# Mutational analysis of a nanobody designed against a HicB family antitoxin

The nanobody covers a surface formed by strands, adjoining loops and a helix on a HicB family antitoxin from Acidobacteriota. This surface mixes charged side chains, many of them acidic, with aromatic and aliphatic ones. All structures and changes in binding described here come from computation, not experiment.

Target sequence: MEYKGFNAKVEYSADDEVFWGRLLGVDDIVTFEGKSVRELKRSMKDSVEFYLDICSRAGQEPRKKFSGKLLLRLTPELHAEIAKAAEASGQSINEWSKRVFQQAVKG

Starting nanobody sequence: QVQLVESGGGLVQPGGRLRLSCAASGFTFRFGNMQWYRQSPGTERELVAAILTDGRLTDYGDSVKGRFTISRDNAKTTVYLEMNSLKPEDTATYYCSALGRGQRYWGRGTQVTVSS

Backbone model:
């Protein structure tokens, strides 16, 4: 579910008998609810606009900033397998891993 | 149906304090974004304070920043406005507002009058 380039994860709450969403890719917890797809979409729009307004007034960037640097903690066994695969491909671990991540996120 | 019921308004002297409450029902409060607005006769409603779902991100109108505090209690489905150092300019009807279920809802308001 998407609005103005924000994505939301949608879930059903059995206890509240309502669908609810949470914005992804933001540092704050921003949620909204609806009992229908129509209500949920309107609620997302309203919540995103509200969040953008607050961020603008606070001088806060609404989206997470990413450096492009990623530290992974792997098992020694997996680390060795990645290093072997990268070498066989003639690539650094970084180059090999970027290609794999790019393929995985294309979905 | 969504209902918002404000309380805690009244007459107070300049420099005084009041605590407003807004009891909310008819939506899942813990997922809702809550606000306080106010309106003086002949003016448009203006944002006083806003609070996001988890209570961590808040926003305030410039004229009340540092004097007013918004908070929420999800277990009691209630939002609060703690008003300190009140001034005659704060005289207004204060409205609780919620964004939920695809639209904005308003309470009936509570009057705050700051006068000697």
């Amino acid at each position: 579910m998407e609005y103005k380039g924000f994505n939301a994860k949608v879930e059903y709450s059995a206890d509240d008998e309502v669908f609810w969403g949470r914005l992804l890719g933001v540092d704050d917890i921003v949620t909204f609810e609806g009992k229908s797809v129509r209500e949920l979409k309107r609620s997302m729009k309203d919540s995103v606009e509200f969040y953008l307004d607050i961020c603008s007034r606070a001088g806060q960037e609404p989206r997470k900033k990413f450096s492009g640097k990623l530290l992974l903690r792997l098992t020694p066994e997996l680390h060795a397998e990645i290093a072997k695969a990268a070498e066989a491909s003639g690539q650094s671990i970084n180059e090999w891993s970027k290609r794999v991540f790019q393929q995985a996120v294309k979905g | 149906q969504v209902q918002l019921v404000e309380s805690g308004g009244g007459l107070v002297q300049p420099g005084g304090r009041l605590r407003l409450s807004c009891a909310a029902s008819g939506f899942t409060f813990r997922f809702g974004n809550m606000q306080w607005y106010r309106q003086s006769p002949g003016t448009e409603r203006e944002l006083v304070a806003a609070i996001l779902t988890d209570g961590r991100l808040t926003d305030y109108g410039d004229s009340v920043k540092g004097r007013f505090t918004i908070s929420r209690d999800n277990a009691k489905t209630t939002v609060y406005l703690e008003m300190n150092s009140l001034k005659p300019e704060d005289t207004a009807t204060y409205y609780c507002s919620a964004l939920g279920r695809g639209q904005r809802y308003w309470g009936r308001g509570t009057q705050v009058t700051v006068s000697s």

Each design is compared with the parent sequence, the best one so far. Residues are numbered sequentially along each chain and belong to the nanobody unless marked as the target's.

## 1. Gly102 to Ala

Gly102 in CDR3 makes a backbone hydrogen bond to target Ser43. The alanine design scores below the parent sequence. Ala102 keeps the bond and meets target Glu39 and Arg42, but Thr28 and Phe31 lose some packing, suggesting that the added methyl group shifts the fit.

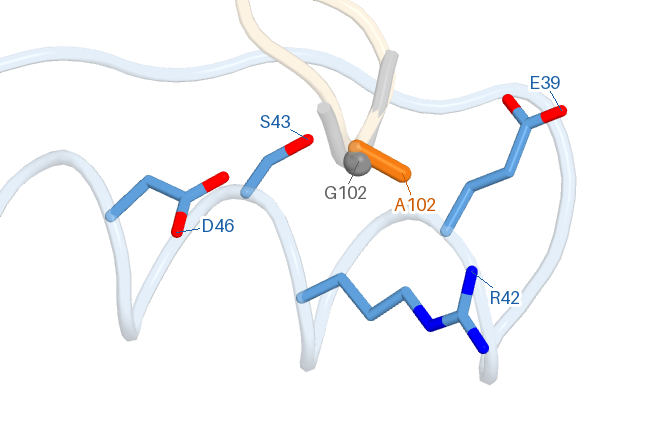
Gly102 to Ala, with the old residue in gray, the new in orange, and target Glu39, Arg42, Ser43 and Asp46 in blue. Here and below, any dashes link polar atoms that lie close in one sampled model; the text counts only contacts that most of the models share.

## 2. Arg30 to Lys and Leu52 to Val

Arg30 in CDR1 forms a salt bridge with target Asp16, while Leu52 in CDR2 lies against target Phe50, Tyr51 and Ile54. The score is essentially unchanged, and the parent sequence stays. Lysine preserves the bridge, and valine reaches only target Phe50. New hydrogen bonds to the backbone of target Thr31 may compensate.

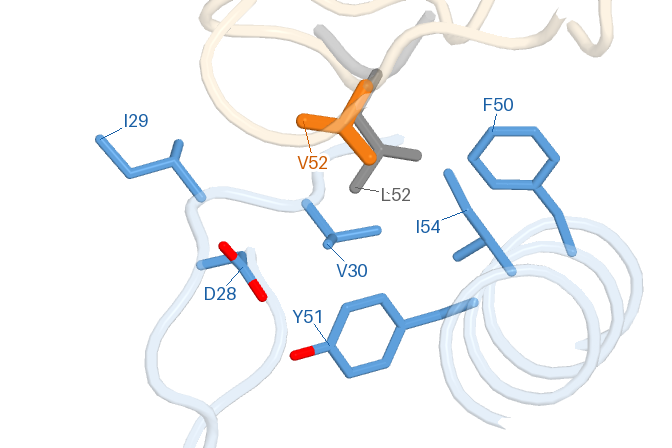
Leu52 to Val beside target Phe50, Tyr51 and Ile54.

## 3. Leu52 to Asp

Aspartate replaces the same leucine on the target's hydrophobic helix face. Binding is predicted to be far weaker. No reliable pose emerges, plausibly because burying a charge among nonpolar side chains is costly.

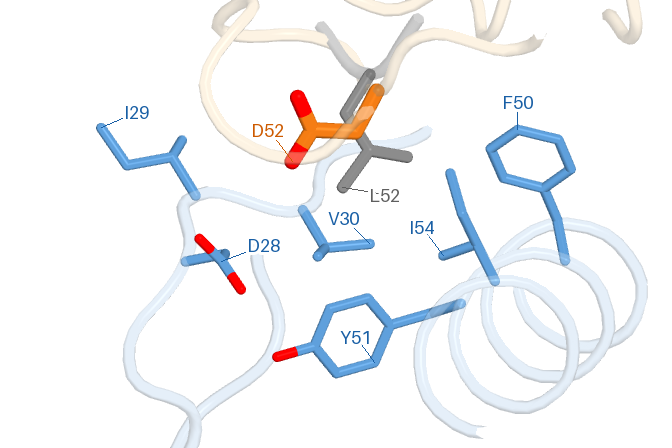
Leu52 to Asp near target Phe50, Tyr51 and Ile54.

## 4. Thr53 to Leu and Gly102 to Glu

Thr53 in CDR2 hydrogen-bonds to target Thr31, and Gly102 to target Ser43. This design is far inferior by the score, and its placement is uncertain. Either larger side chain could crowd the interface, but their effects cannot be separated.

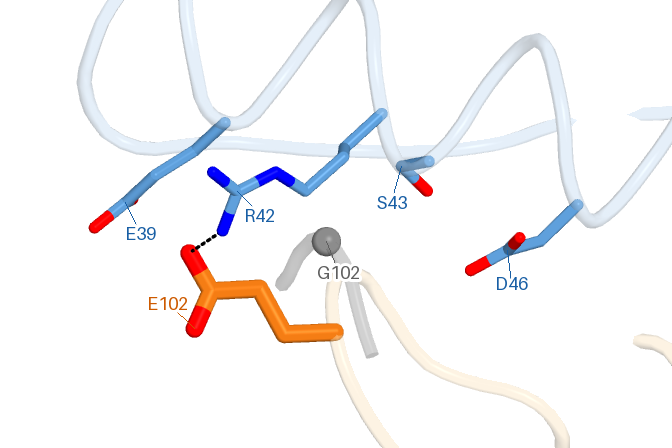
Gly102 to Glu with target Glu39, Arg42, Ser43 and Asp46.

## 5. Phe31 to Asn

Phe31 in CDR1 rests on target Trp20, Thr31 and Glu33. Asparagine scores about level with it and is not retained. It leaves target Trp20 but hydrogen-bonds to target Thr31 and Glu33, so polar contacts may substitute for aromatic packing.

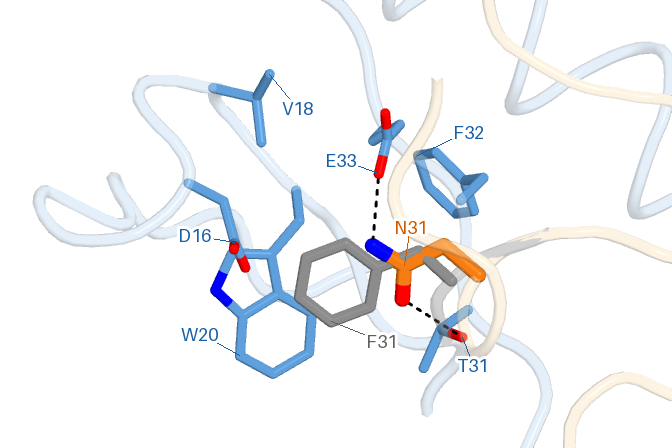
Phe31 to Asn against target Trp20, Thr31, Phe32 and Glu33.

## 6. Gly100 to Asn

Gly100 in CDR3 only grazes target Ser43. The mutant is predicted to bind more tightly and becomes the parent sequence. Asn100 hydrogen-bonds to target Glu33, a likely source of the gain, since its amide offers the carboxylate a side-chain donor that glycine lacks.

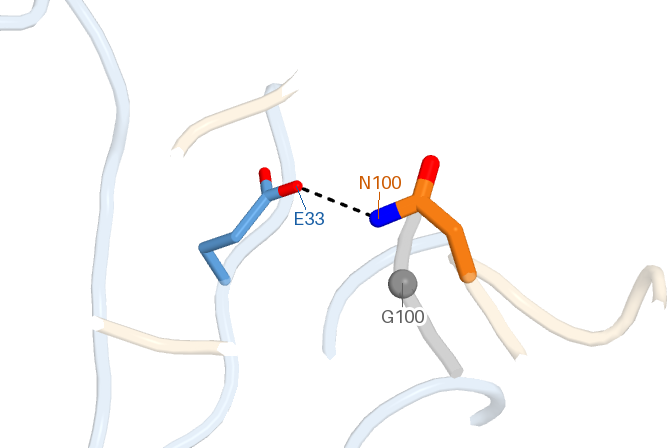
Gly100 to Asn beside target Glu33.

## 7. Thr53 to Ser

Thr53 holds a hydrogen bond to target Thr31. Serine is superior by the score and is carried forward. The bond persists, so the contacts do not explain the gain, though removing a methyl group may ease a close fit.

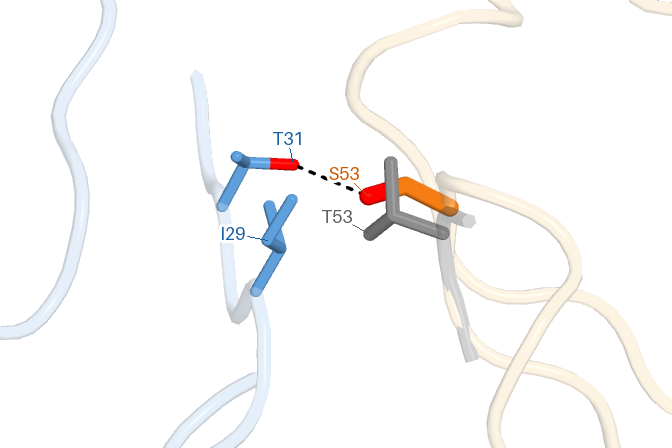
Thr53 to Ser near target Ile29 and Thr31.

## 8. Met34 to Tyr and Leu57 to Trp

Met34 in CDR1 scarcely reaches target Phe50, whereas Leu57 in CDR2 sits against target Tyr51 and Ile54. The pair scores far below the parent sequence. Tyr34 remains marginal, Trp57 finds no lasting contact, and Asp59 loses its packing on the helix. Either bulky ring may be responsible.

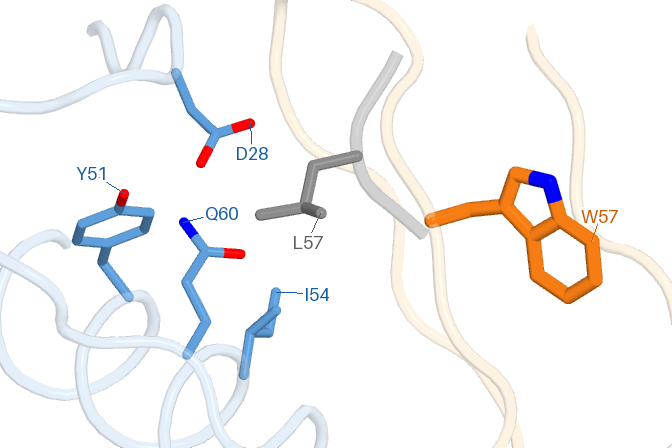
Leu57 to Trp with target Asp28, Tyr51, Ile54 and Gln60.

## 9. Asp54 to Ser and Arg101 to Tyr

Asp54 in CDR2 touches target Ile29, and Arg101 in CDR3 forms salt bridges with target Glu33 and Glu39. Much weaker binding is predicted. Ser54 gains a hydrogen bond to target Asp28 and Tyr101 one to target Glu33, but the bridges disappear. Lost charge pairing is a plausible cause, although neither mutation is tested alone.

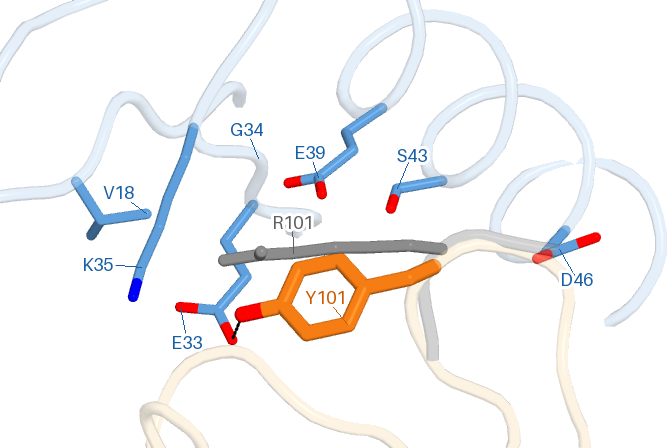
Arg101 to Tyr among target Glu33, Gly34 and Glu39.

## 10. Leu99 to Tyr

Leu99 in CDR3 leans on target Asp46. By the score, tyrosine is far inferior. It keeps that contact, but Arg101 loses its salt bridge to target Glu39, suggesting that the rigid ring disturbs the loop.

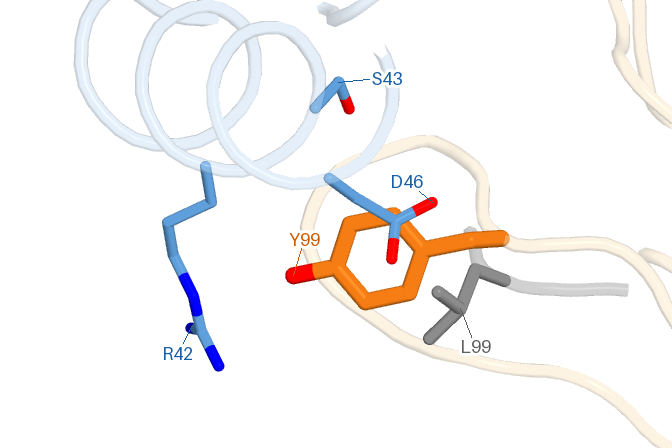
Leu99 to Tyr near target Arg42, Ser43 and Asp46.

## 11. Leu99 to Asp

Aspartate now replaces the leucine next to target Asp46. Predicted binding is about the same, and leucine stays. Asp99 maintains the contact despite the like charges, whose cost may be offset by new hydrogen bonds between Thr28 and target Glu33.

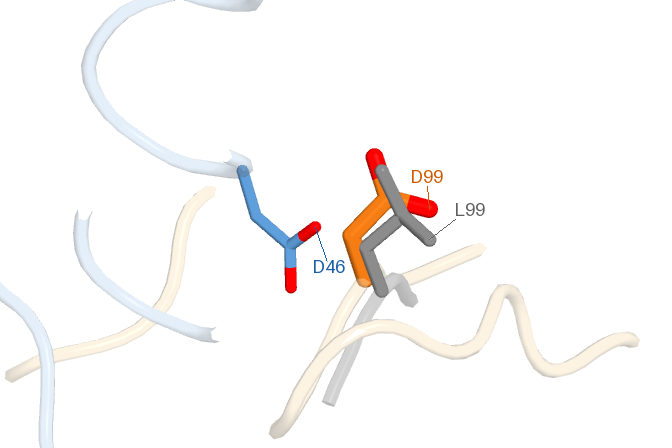
Leu99 to Asp beside target Asp46.

## 12. Phe31 to Met

In the current parent sequence, Phe31 covers target Val18, Trp20, Thr31 and Glu33. Methionine scores far below it and yields no dependable pose. Its flexible chain may supply neither the flat surface of phenylalanine nor the hydrogen bonds of asparagine.

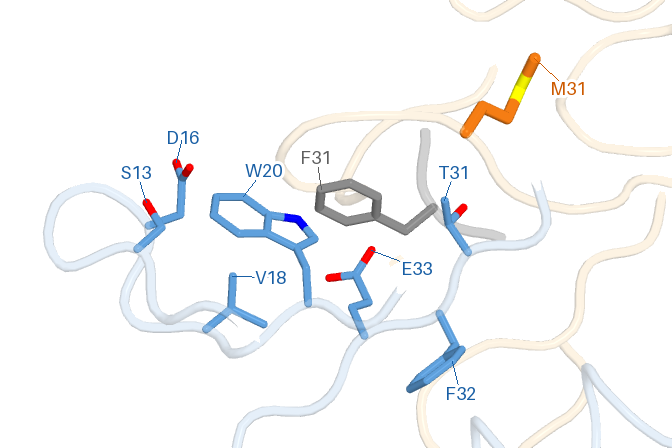
Phe31 to Met with target Val18, Trp20, Thr31 and Glu33.

## 13. Ala50 to Leu

Ala50 in CDR2 contacts target Phe50. The leucine design is predicted to bind more weakly. Leu50 also reaches target Ile54, but Asp59 loses its salt bridge with target Arg57, so the extra bulk may displace a more useful interaction.

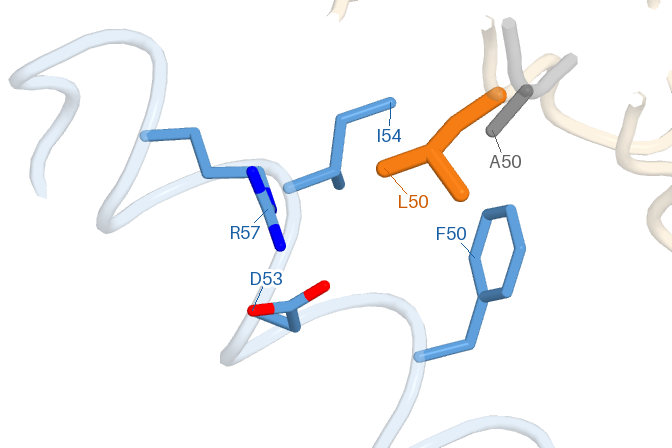
Ala50 to Leu facing target Phe50, Ile54 and Arg57.

## 14. Asp54 to Glu

Asp54 lies against target Ile29 in a loop. Lengthening it to glutamate gives a design that is inferior by the score. The contact remains and Asn33 gains a hydrogen bond to target Ser47, which leaves the decline unexplained.

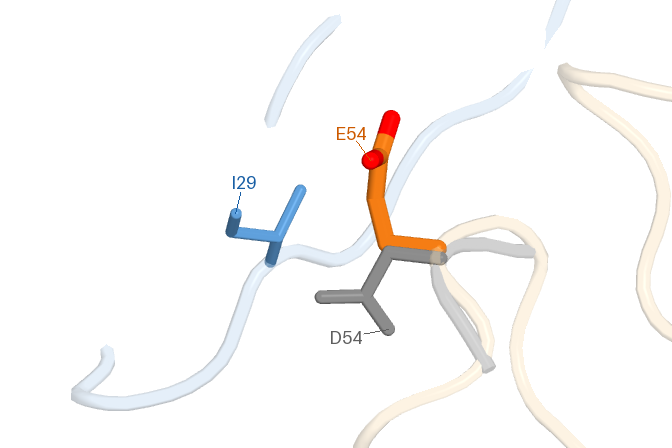
Asp54 to Glu beside target Ile29.

## 15. Arg56 to Gly and Leu99 to Arg

Arg56 in CDR2 has no persistent partner on the target, while Leu99 touches target Asp46. The design scores above the parent sequence, and both mutations are kept. Arg99 adds a salt bridge to target Asp46, Gly56 brushes target Asp28, and Leu52 gains packing on target Asp28 and Val30. The bridge may help, but aspartate is tolerated at position 99, and a more flexible CDR2 could also contribute.

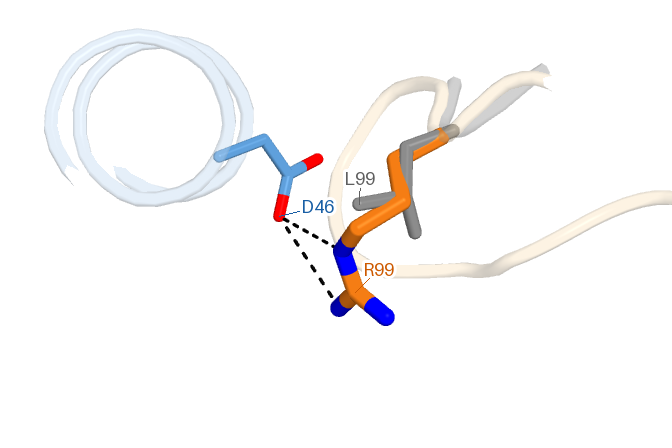
Leu99 to Arg beside target Asp46.

## 16. Phe31 to Gly and Asp59 to Gly

Phe31 rests on the target's strands, and Asp59 in CDR2 touches target Ile54 and pairs with target Arg57. Without these side chains, binding is predicted to be weaker. Both glycines make only faint contact, and new packing by Leu57 near the end of the helix apparently cannot compensate. Each mutation's share is unknown.

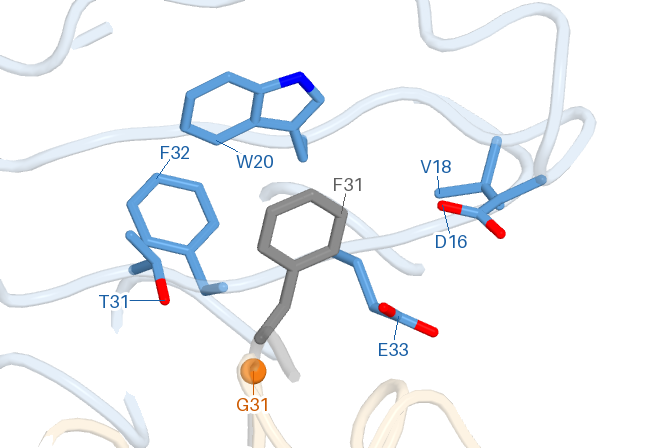
Phe31 to Gly near target Trp20, Thr31 and Glu33.

## 17. Ser53 to Gln

Ser53 hydrogen-bonds to target Thr31. The glutamine design scores far below the parent sequence. Gln53 bonds instead to the backbone of target Ile29 and presses on target Val30 and Thr31, while Thr28 and Arg101 lose hydrogen bonds. The longer side chain probably shifts the nanobody, consistent with a site that has little room.

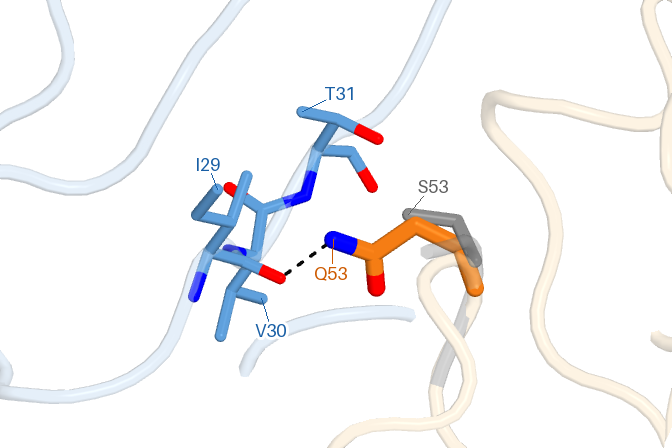
Ser53 to Gln with target Ile29, Val30 and Thr31.

## The final design and what the target favors

Design 15 is the best overall, carrying Thr53 to Ser, Arg56 to Gly, Leu99 to Arg and Gly100 to Asn. It scores far above the starting nanobody, and its interface is predicted with confidence.

Final nanobody sequence: QVQLVESGGGLVQPGGRLRLSCAASGFTFRFGNMQWYRQSPGTERELVAAILSDGGLTDYGDSVKGRFTISRDNAKTTVYLEMNSLKPEDTATYYCSARNRGQRYWGRGTQVTVSS

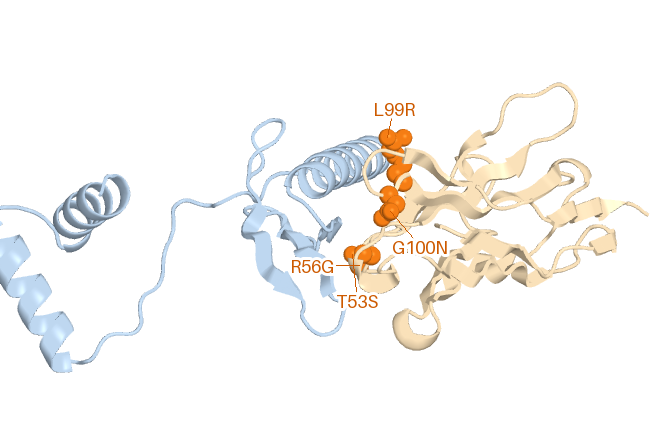
The final complex, with the target in pale blue, the nanobody in pale orange and the mutated side chains as orange spheres.

The predictions favor nonpolar side chains of modest size over target Phe50, Tyr51 and Ile54, supplied here by Ala50, Leu52 and Leu57. Along the target's strands, they favor a small hydroxyl side chain at nanobody position 53, phenylalanine or asparagine at 31, and an amide at 100 to meet target Glu33. Complementary charges surround these contacts: Arg30 pairs with target Asp16, Asp59 with target Arg57, and Arg101 with target Glu33 and Glu39. Arg99 pairs with target Asp46, although its benefit is not separated from that of Gly56.

The predictions disfavor aspartate at nanobody position 52, methionine at 31, tyrosine at 99, and the larger side chains tried at 50, 53, 54 and 102. Paired mutations also caution, less directly, against bulky rings at 34 and 57 and against removing the charges at 59 and 101.